The antibody Fv in this example covers a largely hydrophobic patch of helices and loops on the N-terminal domain of a cobalamin-independent synthase from Desulfovibrio. All structures are models, and every verdict on binding is a prediction drawn from the modeled interface, not a measurement.

Target: MQTHILGFPSIGRHRELKLALESFWRGDTCAQTLKETAHNLQHQHWNIQQQAGLTHVATGDFSLYDRMLDTSIMLGAIPSRFAPCDRGGKDESARYFAMARGDASRNIPALEMTKWLDTNYHYLVPEIEPDAVWTPGEHPLLEATMRAAALGFSPKPAVIGPFTWLALAKGQAKADPHSP

Starting Fv: VH: QVQLLESGGKLVKPGGSLRLSCAASGFTISDYTMIWIRQAPGKGLEWISYIIAGNGIKIYADSLMGRFTISRDNAKNSLYLQMNSLRTEDTAVYYCARVHVEEGGYLILYDILKHWGQGTLVTVSS VL: DIVMTQSPLSLPVTPGEPASISCRSSQSFEGSIYSLLLEWYLQKPGQSPQLLIYLVSNRLSGVPDRFSGSGSGTDFTLKISRVEAEDAGVYYCMQQGLLSLTFGGGTKVEIK

Here is the predicted structure of the unmutated complex.
């Protein structure tokens, strides 16, 4: 008999993550330190699930900031205003956090935050651009899934599909480039 | 007991227009993403258009070139496909389908085409 | 545009024997979420398509455990461990993109 939970909410749950993010944003710690903190938290989450008797552990439910933001990047649906934030090409964290928090040095506003349906959780609202060129981003879900398996867990990826992502997006004028 | 029933398929001359309907029962149509998919005789499946749950964003396959319009009527709990400037290559069985979204806790994890109608045949011929 | 190529186009199978159907994407999705958004459908003669497998390898509830899916990147496989008469029909893979759904050309499984 297989059992699992569908993952943990990513917002407001982990004081350790909040402190690590703030230290990283201040420049007190590097991106590698943030990554290690994230990996340790994920490992703790998988241990909790296994100790609760689940035969599978959820992967892809953890986020540095916002799970809908992670999904937007994995789908390659990045608003064009954030293109300059990835100009160096070596640090996806800069664009990720520009989308989450804005980029004051370039006068680029963040994604809007709104309430997740009938809960107290919030998410960063995807934006649909009719002429956007969408390039698939990094796949941290695959990396986390492989890492959980290497640690001896039985991972089951938690995925937000494109139809669900679109249902939570702000309406652009159109998704069809030849309609008014 | 989700049910989808397409109707309105018939013989139409090239250049003509036709409106297909899909009556939904067992669920509220605006709560789900709804899709039109067609299958030409002896051929494979081809997606046409979908309308997104709630917000009503409409997406069309590039091959339609603006000839088709998807819509829904929440009061009648029905999905529609308005087809204009019909061509012989539009001859097909037209299916409506509902995207099934499994909710785990408060997060939606799976988008699948679990529920399909029986199809309605459109024949475009002079 | 993504093209999904299935092989073989036709697959005659003796009842009780295994069957394997391949689906290949014209684009690699290795390292992206789209590598997981692959489904398998069966269309029996005179019927609407029915979902068998989603997310590469997850069986829909009620689908027999003789069906299994696997794959990554560009290459995906549906296996039937012991084909039964009721398994006859046309099998389609489908890749879900951000705004698009791409079906393979189909594989006709015939029971001999």
């Amino acid at each position: 008999m297989q059992t699992h939970i569908l993952g943990f909410p990513s917002i407001g749950r982990h004081r350790e993550l909040k402190l690590a993010l703030e230290s990283f944003w201040r420049g007190d710690t590097c991106a590698q330190t943030l990554k290690e903190t994230a990996h340790n938290l994920q490992h703790q989450h998988w241990n909790i699930q296994q100790q609760a008797g689940l035969t599978h552990v959820a992967t892809g439910d953890f986020s540095l900031y916002d799970r809908m933001l992670d999904t937007s990047i994995m789908l390659g649906a990045i608003p064009s205003r954030f293109a300059p934030c990835d100009r160096g090409g070596k640090d996806e964290s800069a664009r990720y956090f520009a989308m989450a928090r804005g980029d004051a040095s370039r006068n680029i506003p963040a994604l809007e935050m709104t309430k997740w349906l009938d809960t107290n959780y919030h998410y960063l609202v995807p934006e649909i651009e009719p002429d956007a060129v969408w390039t698939p981003g990094e796949h941290p879900l695959l990396e986390a899934t492989m890492r959980a398996a290497a640690l001896g867990f039985s991972p089951k990826p938690a995925v937000i599909g494109p139809f669900t992502w679109l249902a939570l997006a702000k309406g652009q004028a159109k998704a069809d480039p030849h309609s008014p | 007991q989700v049910q989808l029933l397409e109707s309105g398929g018939k013989l139409v001359k090239p250049g003509g227009s036709l409106r297909l309907s899909c009556a939904a029962s067992g669920f509220t149509i605006s709560d789900y993403t709804m899709i039109w998919i067609r299958q030409a005789p002896g051929k494979g499946l081809e997606w046409i258009s979908y309308i997104i749950a709630g917000n009503g964003i409409k997406i069309y396959a590039d091959s339609l070139m603006g000839r088709f319009t998807i819509s829904r009527d929440n009061a009648k709990n029905s999905l529609y496909l308005q087809m204009n400037s019909l061509r012989t290559e539009d001859t097909a069985v037209y299916y409506c389908a509902r995207v099934h979204v499994e909710e785990g806790g408060y997060l939606i994890l799976y988008d699948i085409l679990k529920h399909w109608g029986q199809g309605t045949l459109v024949t475009v011929s002079s | 545009d993504i093209v999904m190529t299935q092989s073989p186009l036709s697959l005659p199978v003796t009842p009780g024997e295994p069957a394997s159907i391949s689906c290949r994407s014209s684009q690699s999705f290795e390292g992206s979420i789209y590598s997981l958004l692959l489904e398998w459908y069966l269309q029996k003669p005179g019927q609407s398509p029915q979902l068998l497998i989603y997310l590469v390898s997850n069986r829909l509830s009620g689908v027999p455990d003789r069906f299994s899916g696997s794959g990554s990147g560009t290459d995906f496989t549906l296996k039937i461990s012991r084909v039964e008469a009721e398994d006859a029909g046309v099998y389609y893979c489908m890749q879900q993109g951000l705004l698009s759904l791409t079906f393979g050309g189909g594989t006709k499984v015939e029971i001999k």

Binder residues are marked VH or VL and numbered sequentially along each chain; unmarked residues belong to the target. Each mutant is compared with the parent, the best design so far.

The first mutant is VL L37→V/L98→A. VL L37, in CDR-L1, rests on P162, while VL L98, in CDR-L3, lies against L75, W134 and W165. The predicted effect is negative. No reliable pose emerges, perhaps because shorter side chains leave this hydrophobic surface poorly covered.

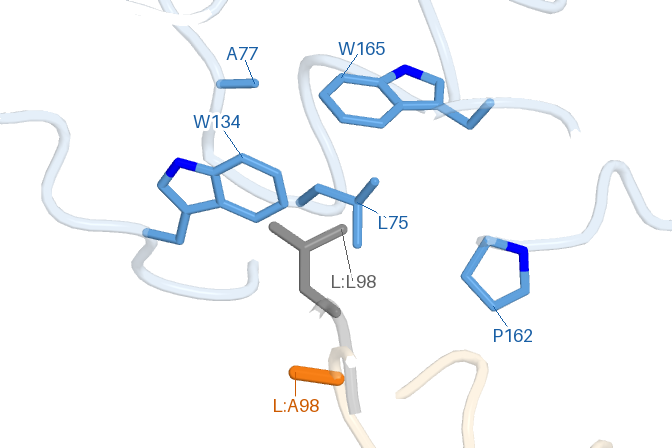
VL L98→A near L75, W134 and W165, with the old side chain gray, the new one orange and target residues blue. Throughout, dashed lines are the polar contacts of just the one model drawn; the text follows the consensus of the predictions, so the two can differ.

In VH I57→L/Y106→F, the CDR-H2 isoleucine only grazes I128, L166 and G171, and the CDR-H3 tyrosine has no stable partner. The predicted effect is neutral, so the parent is kept. VH L57 remains peripheral and VH F106 meets A58. Conservative changes at loosely engaged positions seem to matter little.

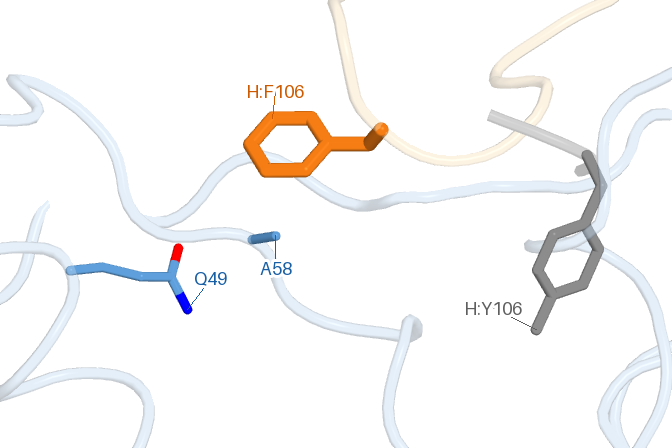
VH Y106→F with Q49 and A58, the two binders superposed.

VL Y34→M replaces a CDR-L1 tyrosine that packs against L75 and P136 and hydrogen-bonds to the L75 backbone. The calculation disfavors it. The complex cannot be placed with confidence; methionine is flexible and lacks both ring and hydroxyl, which may explain why.

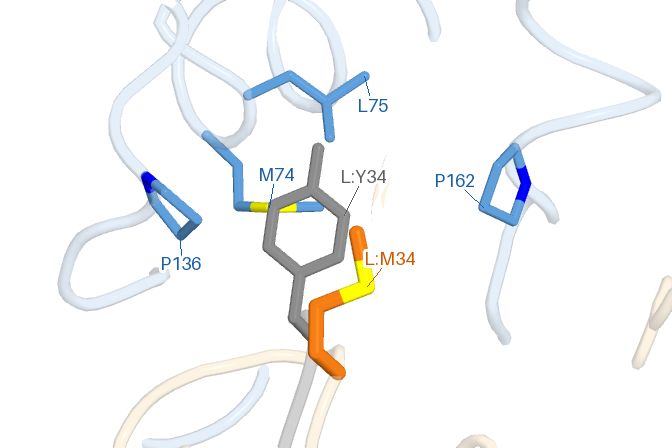
VL Y34→M among M74, L75, P136 and P162.

Next comes VH Y110→D/VL I33→P. The CDR-H3 tyrosine brushes V159, whereas the CDR-L1 isoleucine contacts M74, L75, H139 and V159, its backbone hydrogen-bonding to H139. The predicted effect is negative. In a shifted pose, VH D110 has no steady partner, VL P33 touches only P157 and V159, and VL Y34 loses its bond to L75. Proline may distort the loop, though the new charge could also contribute.

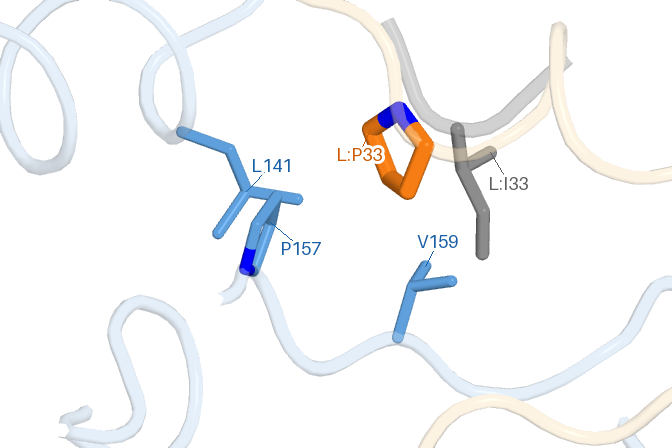
VL I33→P with L141, P157 and V159, the two binders superposed.

VH V101→I enlarges a CDR-H3 residue in slight contact with T164. The calculation is indifferent, and the parent stays. Isoleucine touches T164 just as lightly, so its extra carbon apparently finds little to cover.

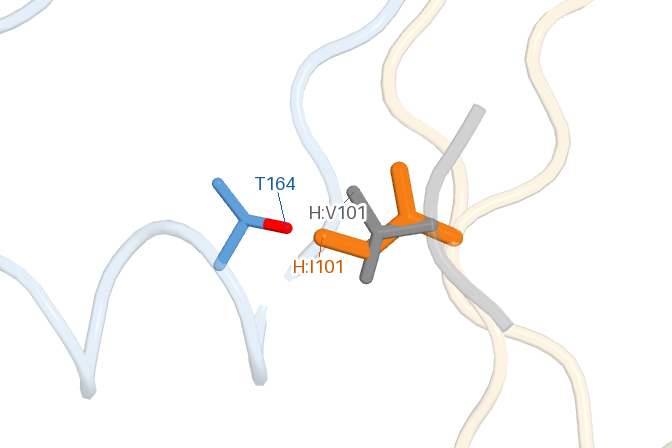
VH V101→I beside T164.

VL G31→N adds a side chain where CDR-L1 skims G137, E138, H139 and L142. The predicted effect is positive, and this mutant becomes the parent. The VL N31 backbone hydrogen-bonds to H139, and the pose shifts so that the VH L107 backbone bonds to R67 and V159, although VH I35 loses contact with F163. Since these new bonds use the binder's main chain, asparagine may act by shaping the loop.

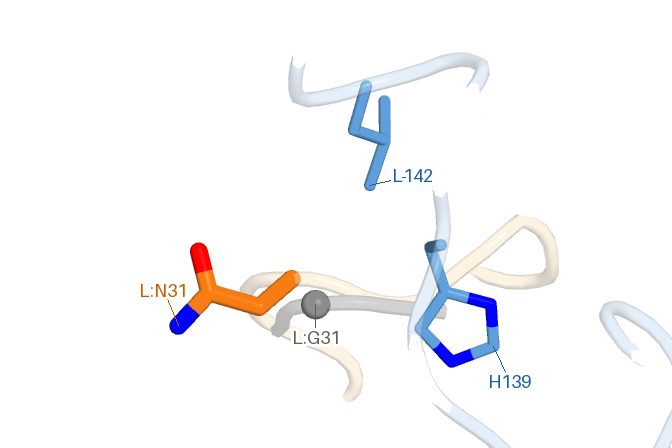
VL G31→N beside H139 and L142.

VH D111→M/VL I33→S alters both chains. The CDR-H3 aspartate packs against F163 and hydrogen-bonds to the backbone and side chain of T164, while the isoleucine now covers M74 and L75. The pair is strongly disfavored by the calculation. No dependable pose is found. Methionine cannot reproduce the carboxylate's bonds, and serine offers little hydrophobic surface, so either could be responsible.

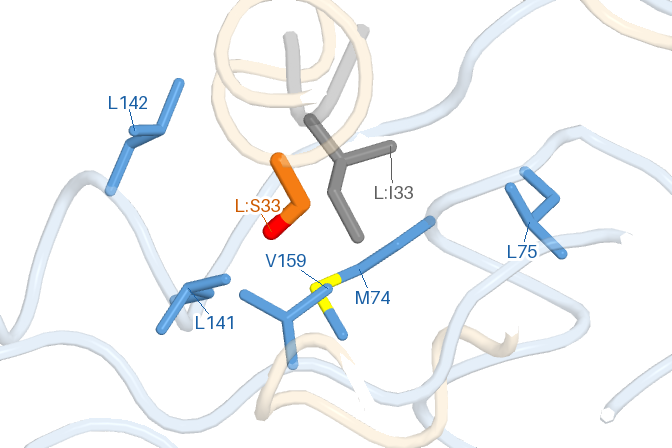
VL I33→S superposed on the parent complex, with M74, L75, L141, L142 and V159.

In VH Y50→F/VL L55→T, the CDR-H2 tyrosine lies on F163 and L166, and the CDR-L2 leucine on V159. Here the predicted effect is negative. VH F50 keeps only F163, VL T55 has no lasting contact, and VH L107 loses its backbone bond to V159. New contacts with A173 and H178 elsewhere apparently fail to compensate.

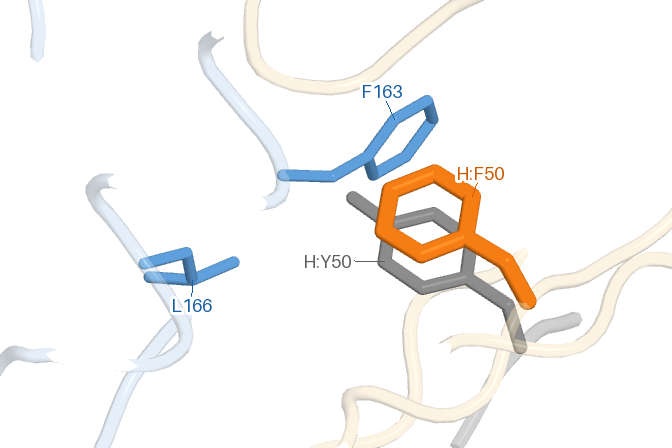
VH Y50→F against F163 and L166.

VH T33→S/VL L101→P changes residues in CDR-H1 and CDR-L3 that both pack against F163. The predicted effect is strongly negative. The pose moves, and both replacements are left at the margin of the ring. The pocket around F163 probably loosens, though the two substitutions cannot be judged separately.

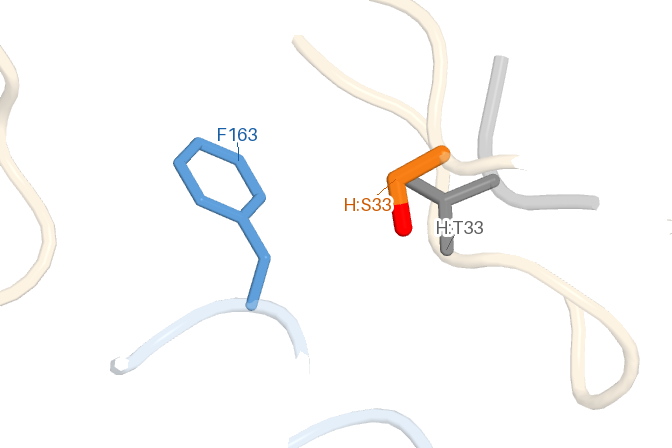
VH T33→S beside F163.

VL Y34→L returns to the tyrosine that contacts L75 and P136 and bonds to the L75 backbone. The calculation disfavors it by a wide margin. Leucine retains only P136 as the pose shifts. Together with the methionine mutant, this suggests that hydrophobicity alone is insufficient here.

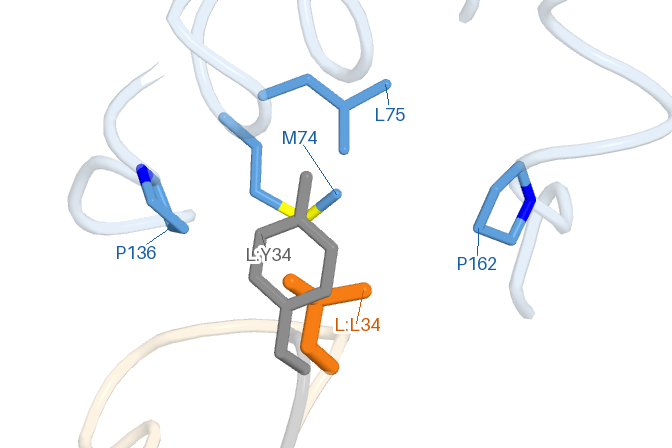
VL Y34→L among M74, L75, P136 and P162.

VH L109→F/VL L99→Y exchanges two leucines for aromatics. The first, in CDR-H3, contacts H4, L6, I160 and T164, with backbone bonds to V159, G161 and T164; the second, in CDR-L3, lies on W134 and L166. The predicted effect is strongly positive, making this the new parent. The pose changes: VH F109 trades the old contacts for W116, and VL Y99 keeps both partners and adds A173. VH I35 and VH I52 close onto F163, and the VL F29 backbone bonds to H139. Larger rings may fit this surface better, but neither substitution can be credited alone.

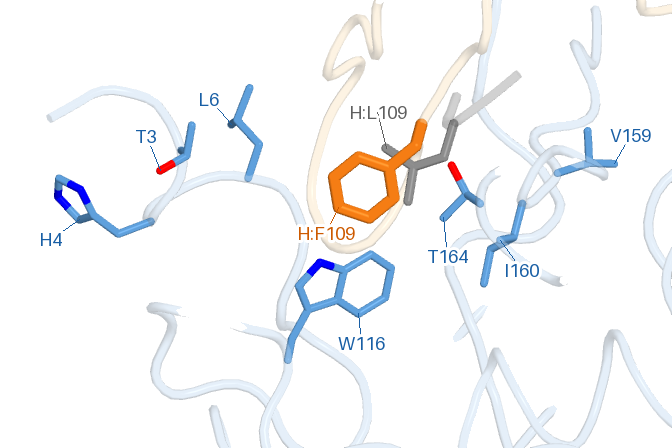
VH L109→F with nearby H4, L6, W116, V159, I160 and T164.

VH T33→S/VL L37→H involves the threonine against F163 and a leucine now resting on V159 and P162. The calculation strongly disfavors the combination. It yields no trustworthy pose. A polar imidazole may suit those nonpolar partners poorly, and serine again removes a methyl group beside F163.

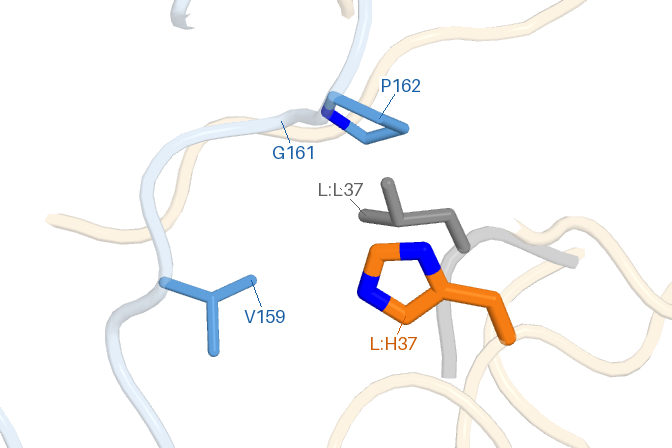
VL L37→H near V159, G161 and P162.

In VH N55→R/V99→L, the CDR-H2 asparagine hydrogen-bonds to the backbone of L166, A167 and A169, and the CDR-H3 valine touches F163. The predicted effect is large and negative. In the altered pose, VH R55 keeps only the A169 bond and lies against K170. VH L99 still meets F163, but VH I35 no longer does. Arginine may be too long for this backbone site, or leucine may crowd the pocket.

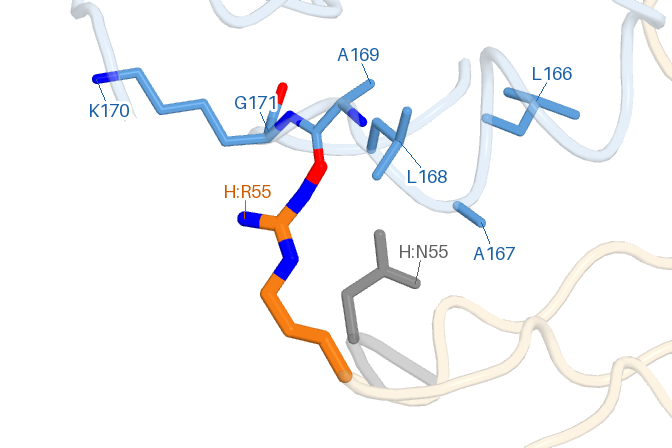
VH N55→R beside the segment from L166 to G171.

VH I35→W/Y110→L replaces a CDR-H1 isoleucine on F163 and a tyrosine that skims A158 and V159. This mutant is heavily disfavored by the calculation. VH L110 stays marginal, and VH W35 reaches F163, but the pose shifts and VH T33 and VH I52 lose the ring. The bulky indole plausibly displaces its neighbors.

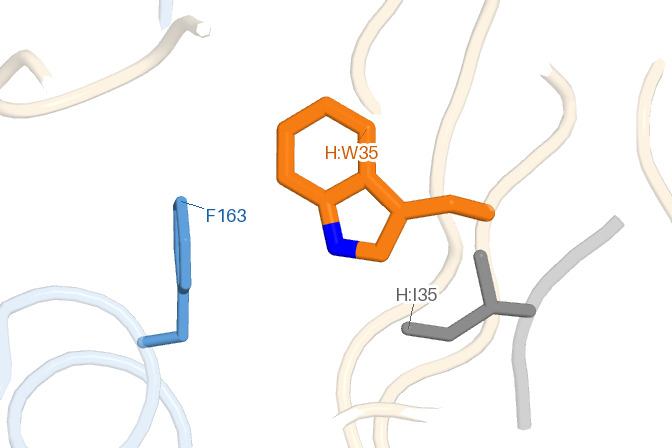
VH I35→W against F163.

VL Y34→F removes just a hydroxyl. In the current parent, this tyrosine packs against L75, V159, G161 and P162 and hydrogen-bonds to the I160 backbone. The predicted effect is sharply negative. Phenylalanine sits on L75 and P136 in a changed pose, and VL F29 leaves H139. The hydroxyl, missing from all three replacements tried, probably anchors the ring to the target's backbone.

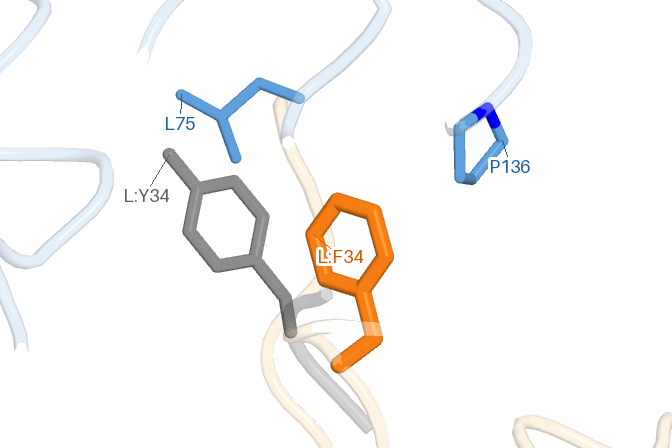
VL Y34→F with L75 and P136, the two binders superposed.

VH Y106→L changes a tyrosine that now packs against Y121. The calculation disfavors it strongly. Leucine finds no stable partner, the pose shifts, and contacts with F163 and H139 are lost elsewhere. An aromatic ring seems useful here, although phenylalanine was tolerated only in a double mutant of a parent that lacked the Y121 contact.

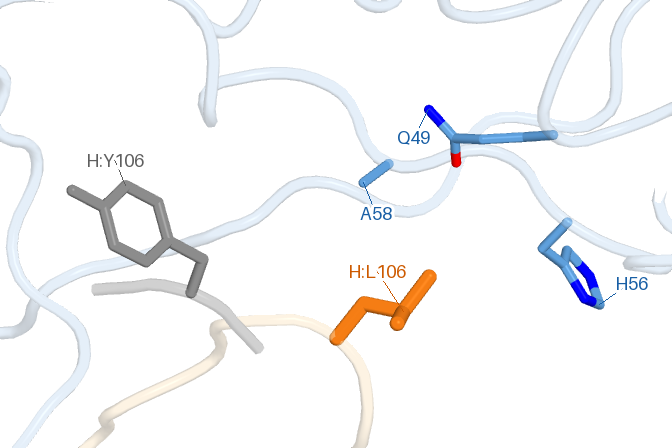
VH Y106→L with Q49, H56 and A58, the two binders superposed.

The best design therefore carries VL G31→N/L99→Y and VH L109→F. Its interface is modeled with confidence, and the calculation strongly favors it over the starting Fv.

Final Fv: VH: QVQLLESGGKLVKPGGSLRLSCAASGFTISDYTMIWIRQAPGKGLEWISYIIAGNGIKIYADSLMGRFTISRDNAKNSLYLQMNSLRTEDTAVYYCARVHVEEGGYLIFYDILKHWGQGTLVTVSS VL: DIVMTQSPLSLPVTPGEPASISCRSSQSFENSIYSLLLEWYLQKPGQSPQLLIYLVSNRLSGVPDRFSGSGSGTDFTLKISRVEAEDAGVYYCMQQGLYSLTFGGGTKVEIK

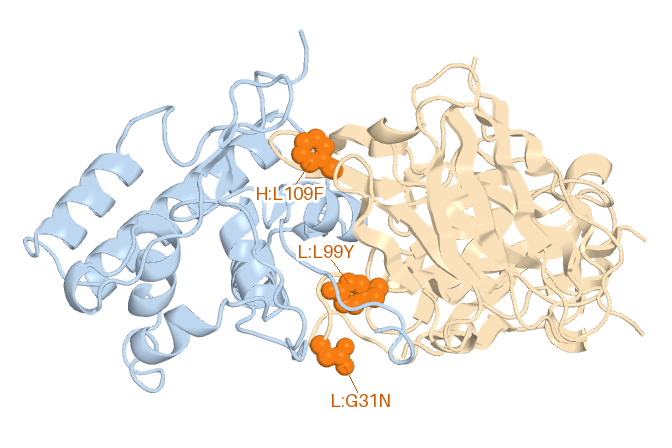
The final complex, with the target pale blue, the binder pale orange and the substituted side chains as orange spheres.

On this target, the predictions favor a snug pocket around F163, lined by VH T33, VH I35, VH Y50, VH I52, VH V99 and VL L101. They favor short polar side chains at VH N55, facing the backbone of L166, A167 and A169, and at VH D111, facing T164. VL I33, VL L37 and VL L98 supply aliphatic cover for the surface around L75, P162 and W165, while VL N31 may help position CDR-L1 near H139.

Aromatic rings are favored at VH Y106 against Y121 and, as a pair, at VH F109 and VL Y99 against W116 and W134. The clearest preference is for VL Y34 with its hydroxyl. The predictions argue against replacing that tyrosine and, less certainly because these substitutions came in pairs, against shrinking or crowding the F163 pocket, placing proline at the interface, or setting polar side chains against the hydrophobic patch.